# Fitting a minibinder to dihydroneopterin aldolase

The binder covered a patch of dihydroneopterin aldolase made up of a short helix, neighboring strands and loops, where exposed hydrophobic side chains lay among glutamates. All structures and binding outcomes described here came from computation, not measurement.

Target sequence: MITIHLHNVLFYAYHGIHEEEKVLGNEYELSADIQFHEENEVIHSIQQTIDYVEIYNIIQKRMEVPSPLLETIIMDIGNSITKKYDNIRSISIHLKKNHPPVIGLQGSVGVSWQKQF

Starting binder, 64 residues: QEEYERMIERIIRLERSEEEALEKLELIYKLLEKKPSISFAGFEYDKETVEIMMEILEKYIEQQ

A model of the two together, with the target as the first chain:
């Protein structure tokens, strides 16, 4: 089993339901773990693996489209990745909003999406 | 004053420039026409706070 990791990837985006989120934006942080079963004793070409640059491009494209709910965003990302790569054995994605505009809330809020195949 | 400088530093880090940080503060100020306070980048802002921060940041820009 090989796992592709994206760790703490940062995005600035305008998601959310509140006016200040749509106007000011926020910092978002994404992590992903994607497992597949290698068909070779050693991987030597990009066609034998899951290309993390392509995974990043899928995520970036979705993050550029403002949406009210993080759930919608993370489900769209997960579905797009698993549609493009049919050899994924498991996937786990974590997406968080670093500075939620809730008075008194110190920290971040987020969602996770995971599937086993 | 120290608090305002920390808040300014946070916005500059997010916006990548002093001019963009000032533009963000102007947006926050406009939103404060509708609400007594705005939450952004881990801090709470009221009109007085934003006015002070803009004045400080404008002086930094002018000294460049």
């Amino acid at each position: 089993m090989i796992t592709i990791h994206l760790h703490n990837v940062l995005f600035y985006a305008y998601h959310g339901i509140h006016e200040e989120e749509k106007v000011l934006g926020n910092e978002y942080e994404l992590s992903a773990d994607i497992q597949f079963h290698e068909e070779n004793e050693v991987i030597h070409s990009i066609q034998q693996t899951i290309d993390y640059v392509e995974i990043y491009n899928i995520i970036q494209k979705r993050m550029e489209v403002p949406s009210p709910l993080l759930e919608t965003i993370i489900m769209d990302i997960g579905n797009s990745i698993t549609k493009k790569y049919d050899n994924i054995r498991s996937i786990s994605i974590h997406l968080k909003k670093n500075h939620p505009p809730v008075i008194g809330l110190q920290g971040s809020v987020g969602v996770s999406w995971q599937k086993q195949f | 004053q120290e608090e305002y400088e920390r808040m300014i530093e946070r916005i500059i880090r997010l916006e990548r420039s002093e001019e963009e940080a000032l533009e963000k503060l102007e947006l926050i100020y406009k939103l404060l026409e509708k609400k007594p306070s705005i939450s952004f980048a881990g801090f709470e802002y009221d009109k007085e706070t934003v006015e002070i921060m803009m004045e400080i940041l404008e002086k930094y820009i002018e000294q460049q």

Each round made substitutions in the parent, meaning the best design so far, and was judged against it.

## The target helix and the loop beside it

Round 1 changed Lys24 to Arg in binder helix 2, Phe40 to Asp in strand 1 and Ala41 to His in the following loop, and scored far below the parent. Lys24 and Phe40 had both rested against target Leu24, while Ala41 grazed target His99. The variant could not be placed reliably. A carboxylate beside a leucine was a plausible cause, though no substitution was isolated.

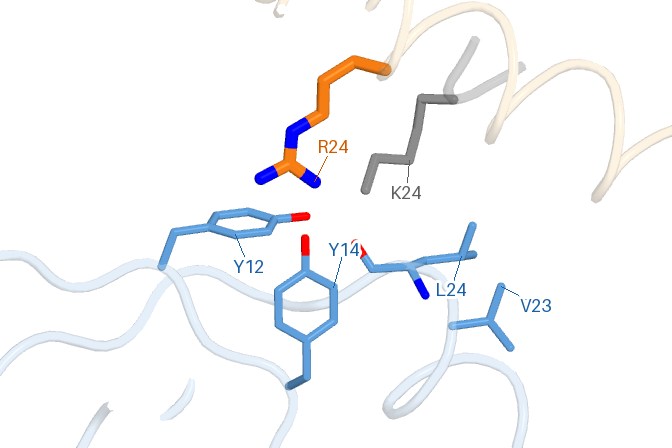
Lys24 to Arg, overlaid on the parent's pose near target Tyr12, Tyr14, Val23 and Leu24, with the old side chain gray, the new one orange and target residues blue. The close-ups each come from a single predicted structure, whose polar contacts are dashed; a bond that most other predictions lack is treated as absent in the text.

In round 2, Glu15 to Asp in a binder loop and Ser39 to Ala in strand 1 together scored above the parent. Position 15 gave up a faint contact with target Tyr12. Ala39 kept serine's contact with target Pro101 and added Ile103, suggesting that a methyl group suited this nonpolar spot. Binder Arg10 and Lys24 also gained hydrogen bonds to target His99 and Tyr12, respectively. Both substitutions were carried forward, their separate contributions unknown.

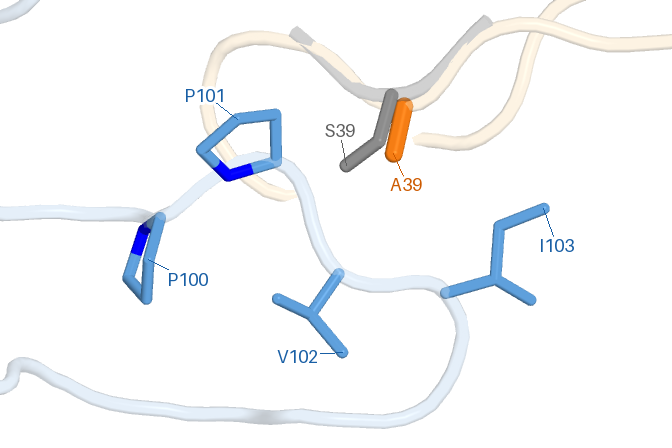
Ser39 to Ala beside target Pro100, Pro101, Val102 and Ile103.

## Between the target's strands and helix

Round 3 combined Leu14 to Ile in a binder loop, Ile28 to Val in helix 2 and Phe40 to Asp, and was predicted to destabilize the complex greatly. Leu14 had lain against target Tyr12 and Glu27, and the other two against target Leu24. No convincing arrangement remained. Asp40 was again a suspect, although reshaping two aliphatic side chains could also have loosened the fit.

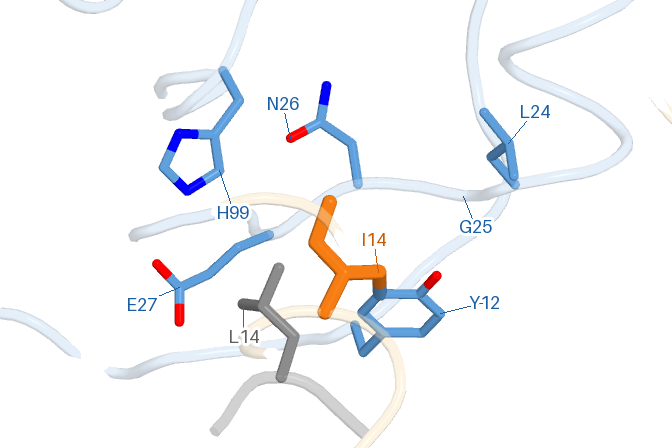
Leu14 to Ile among target Tyr12, Asn26, Glu27 and His99.

Round 4 took Leu14 to Gly and Phe40 to Gln, and scored far below the parent. The binder's position became uncertain even without a new charge, which pointed to the loss of hydrophobic cover over target Tyr12 and Leu24, or to extra loop flexibility from glycine.

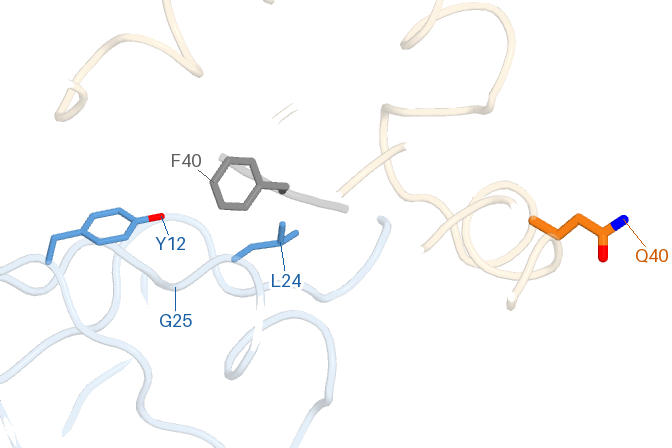
Phe40 to Gln, overlaid on the parent's pose near target Tyr12, Leu24 and Gly25.

In round 5, Leu14 to Val, Leu27 to Ala in helix 2 and Glu51 to Lys in helix 3 were jointly predicted to be harmful. Val14 still reached target Tyr12 but no longer Glu27, and Ala27 only brushed target Val23, which leucine had covered. Position 51 made no lasting target contact either way, so the shortened side chains were the likelier explanation.

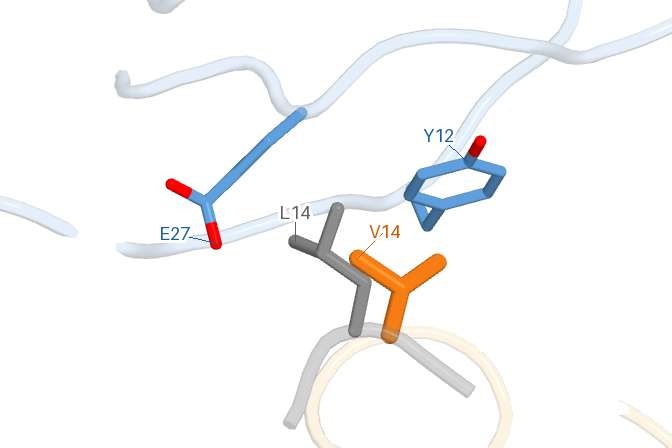
Leu14 to Val with target Tyr12 and Glu27.

Round 6 paired Lys24 to Arg with Leu27 to Ile and scored below the parent. Arginine preserved the hydrogen bonds to target Tyr12 and the Leu24 backbone but lost lysine's nonpolar contact with that leucine. Ile27 shifted from target Val23 to Leu24, and binder Leu14 lost target Glu27. Conserving charge and hydrophobicity apparently did not conserve the fit.

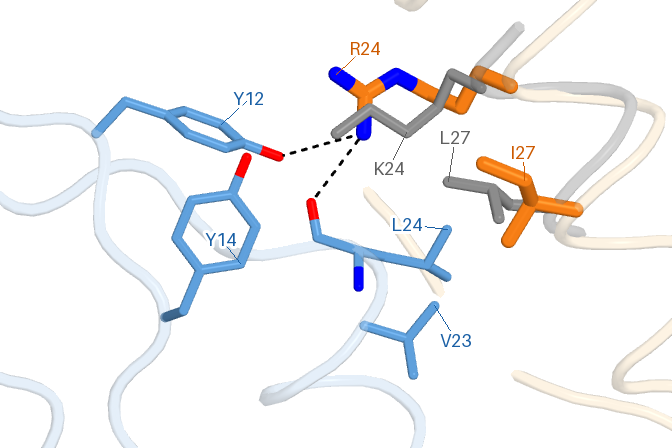
Lys24 to Arg and Leu27 to Ile near target Tyr12, Tyr14, Val23 and Leu24.

## The binder's strands and supporting helices

Round 7, Gly42 to Pro in the loop between the binder's strands, was predicted to be very harmful. Glycine had only skimmed target His99 and Gln106, yet the variant had no dependable placement. Those contacts explained little; the turn may have needed backbone angles that proline cannot adopt.

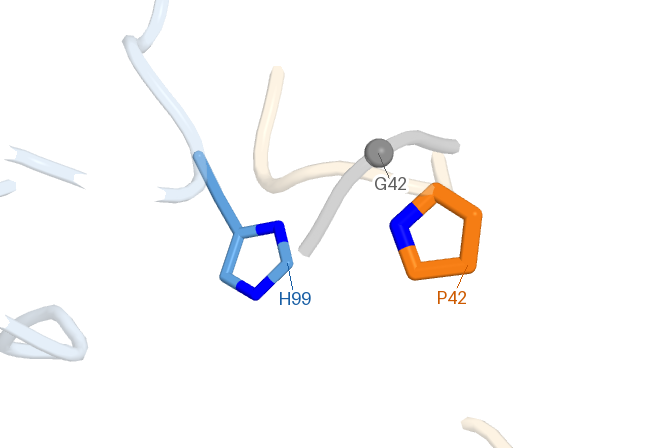
Gly42 to Pro near target His99.

Round 8, Val50 to Ala in binder helix 3, was predicted to be harmless, scoring about level with the parent. Neither side chain engaged the target consistently, and Val50 stayed.

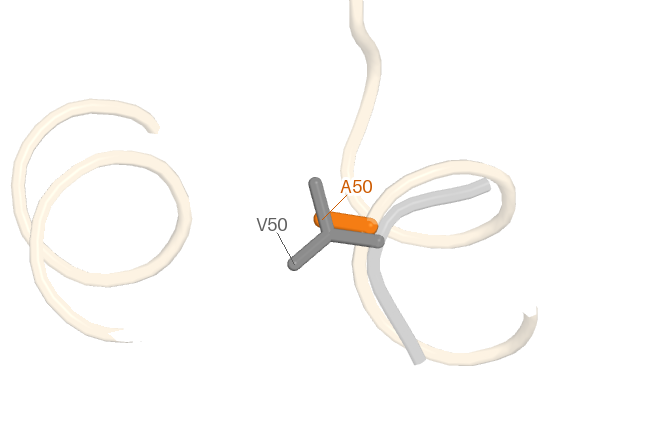
Val50 to Ala, with no target residue close enough to draw.

Round 9 changed Ile38 to Tyr in strand 1 and Ala41 to Thr, and scored far below the parent. Ile38 had leaned on target Glu20, with Ala41 just reaching target His99. No clear binding mode emerged, perhaps because tyrosine crowded the target helix or the branched threonine strained the turn.

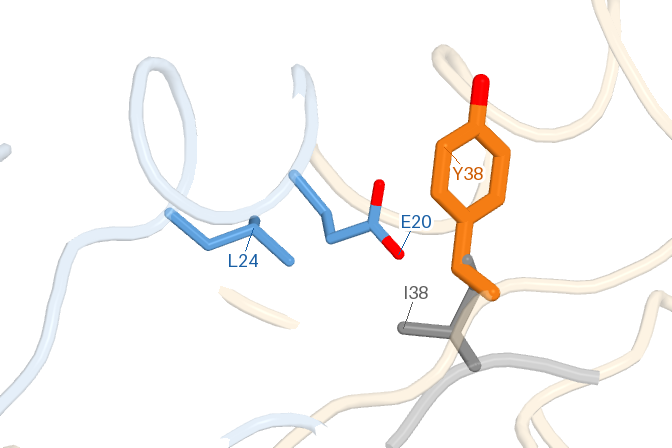
Ile38 to Tyr beside target Glu20 and Leu24.

In round 10, Arg10 to Phe in helix 1 and Leu31 to Gln in helix 2 were together predicted to destabilize the complex severely. Arg10 had hydrogen-bonded to target His99, and Leu31 had spanned target Glu19, Glu20, Val23 and Leu24. The variant's position was unresolved. A polar amide probably suited that broad contact poorly, but the arginine's replacement may also have mattered.

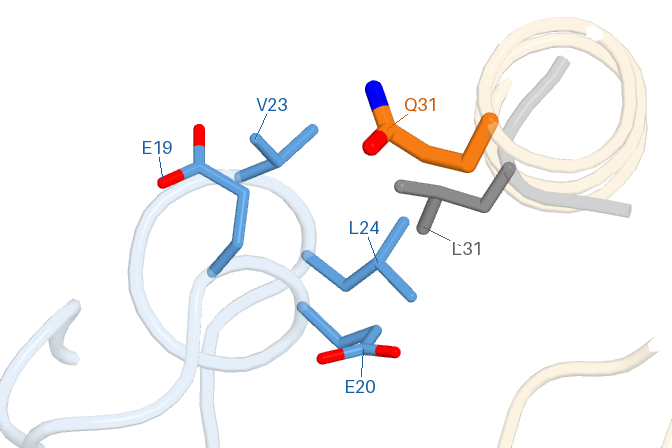
Leu31 to Gln against target Glu19, Glu20, Val23 and Leu24.

## Around target His99, Tyr12 and Leu24

Round 11 changed only Ala41 to Leu and scored above the parent. Leucine settled against target His99, which alanine had scarcely reached, and plausibly filled a gap. Nearby, binder Leu14 gained contact with target Leu10, and binder Arg16 and Lys24 closed against target Tyr12. In exchange, both hydrogen bonds gained in round 2 disappeared, as did Leu14's contact with target Glu27. Leu41 was carried forward.

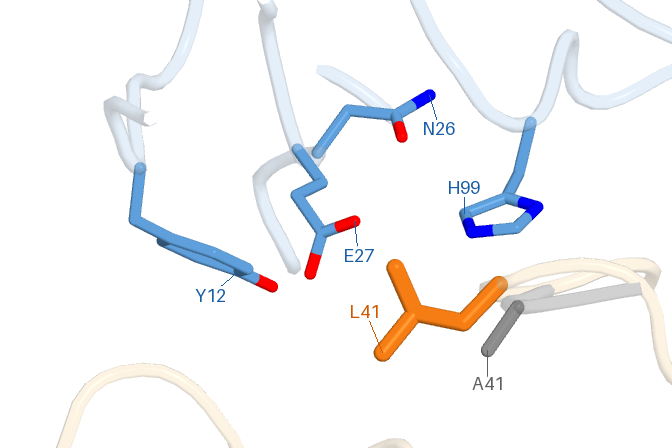
Ala41 to Leu among target Tyr12, Asn26, Glu27 and His99.

Round 12, Ile28 to Leu, scored about the same as the parent and was not kept. Both isomers covered target Leu24, and an added contact between binder Leu31 and target Val23 brought no evident benefit.

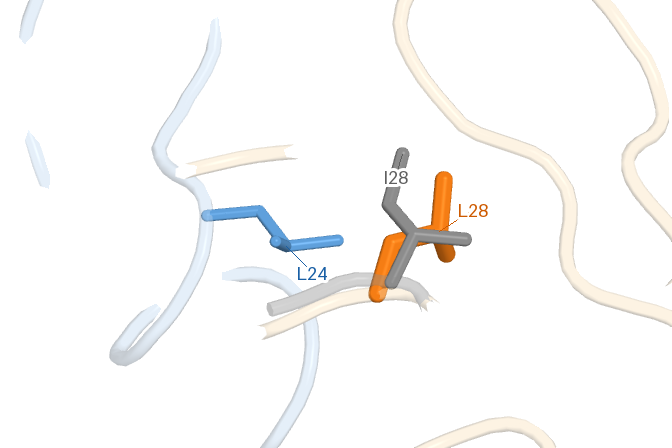
Ile28 to Leu beside target Leu24.

Round 13 took Arg10 to Lys and Lys24 to Gly, and was predicted to be strongly harmful. Position 10 touched target His99 only lightly before and after. Lys24, however, had laid its chain along target Tyr12 and hydrogen-bonded to target Tyr14 and the Leu24 backbone. Glycine could do none of this, which was probably the larger loss. Binder Leu14 also parted from target Leu10.

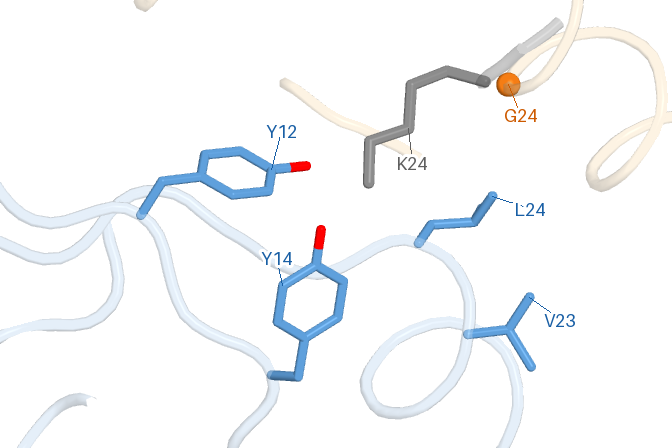
Lys24 to Gly near target Tyr12, Tyr14, Val23 and Leu24.

## The target's Ile103 loop and helix face

With Gly42 to Met and, in strand 2, Glu44 to Val, round 14 scored far below the parent. Gly42 had sat close to target His99, and Glu44 had rested on target Ile103, presumably through its methylene groups. As in round 7, the complex could not be modelled with confidence. That fitted a need for glycine in the turn, although Val44 could have contributed.

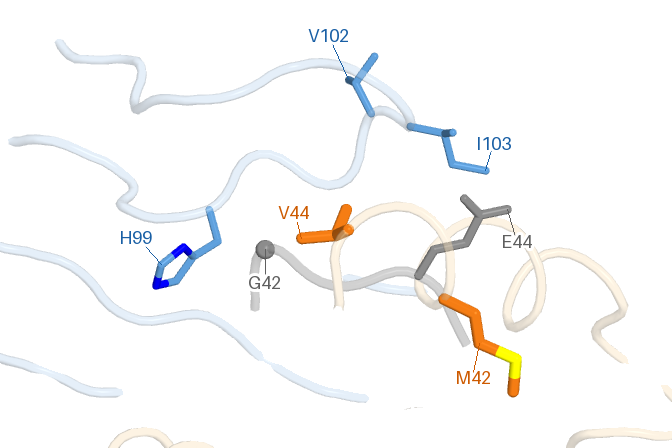
Glu44 to Val and Gly42 to Met, overlaid on the parent's pose near target His99, Val102 and Ile103.

Round 15, Leu31 to Phe, was predicted to be harmless, with no clear gain. The ring retained target Glu19, Glu20 and Leu24 and added Val23, so this face seemed to have room for an aromatic group. The parent was unchanged.

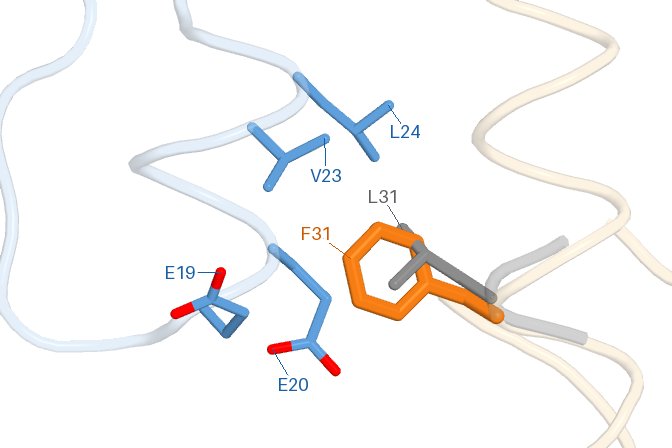
Leu31 to Phe against target Glu19, Glu20, Val23 and Leu24.

Round 16 combined Ile28 to Leu, Leu31 to Phe and Tyr60 to Arg in helix 3, and was predicted to stabilize the complex. Leu28 stayed on target Leu24, Phe31 again added target Val23, and position 60 had no persistent target contact in either form. The first two had each been neutral alone, so the gain could have come from their pairing or indirectly from Arg60; the contacts did not settle it. All three were carried forward.

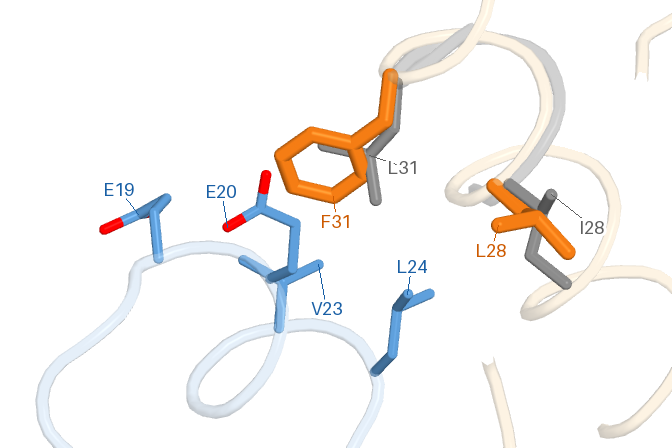
Leu31 to Phe and Ile28 to Leu along target Glu19, Glu20, Val23 and Leu24.

Round 17 changed Tyr4 to Ala in helix 1, Ala39 to Arg and Phe40 to Trp, and scored below the parent. Position 4 remained outside the interface. Arg39 traded alanine's close fit on target Pro101 and Ile103 for glancing contacts along that loop. Trp40 kept target Leu24 and hydrogen-bonded to the target Gly25 backbone, while binder Lys24 shifted its packing from target Tyr12 to Tyr14. Binder Phe31 lost target Leu24 and binder Glu44 lost target Ile103, suggesting that the added bulk displaced its neighbors.

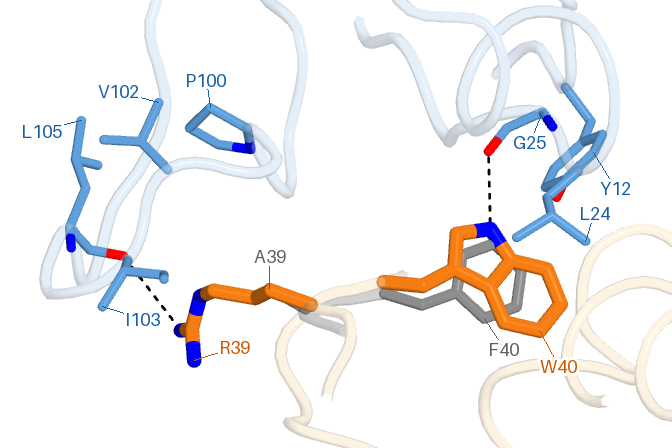
Ala39 to Arg and Phe40 to Trp near target Tyr12, Leu24, Gly25 and the Ile103 loop.

## The interface as a whole

The best design came from round 16 and scored far above the start, with a confidently predicted interface. It carried Asp15, Leu28, Phe31, Ala39, Leu41 and Arg60.

Final binder: QEEYERMIERIIRLDRSEEEALEKLELLYKFLEKKPSIAFLGFEYDKETVEIMMEILEKRIEQQ

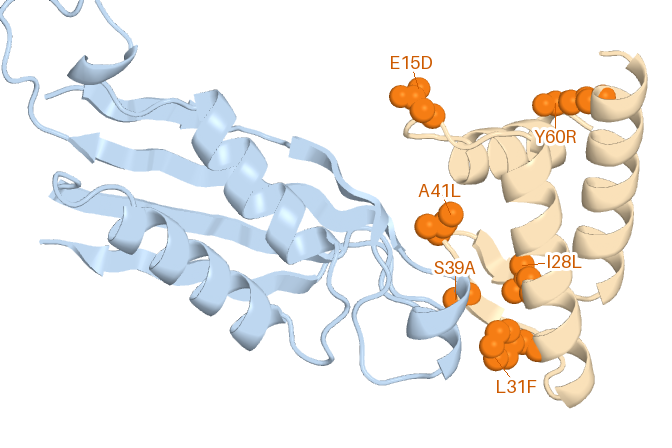
The final complex, with the target pale blue, the binder pale orange and side chains that differ from the start as orange spheres.

The predictions favored hydrophobic cover over target Val23 and Leu24, supplied by binder Leu27, Leu or Ile at 28, Phe or Leu at 31, and Phe40. Around target Tyr12, they favored leucine at binder positions 14 and 41, the latter also reaching target Asn26 and His99, along with Lys24 for both packing and hydrogen bonding. The target's Pro101 and Ile103 were best met by a small residue at binder position 39, with Glu44 alongside. Salt bridges from binder Arg13 to target Glu27 and from binder Lys35 to target Glu20 completed the modelled interface, though neither binder residue was varied.

The predictions disfavored designs that replaced binder Gly42, shortened 14, 24 or 27, put polar side chains at 31 or 40, or added bulk at 38 or 39. Most of those warnings came from combined substitutions, so they were less certain than the single-substitution evidence for Leu41 and against Pro42.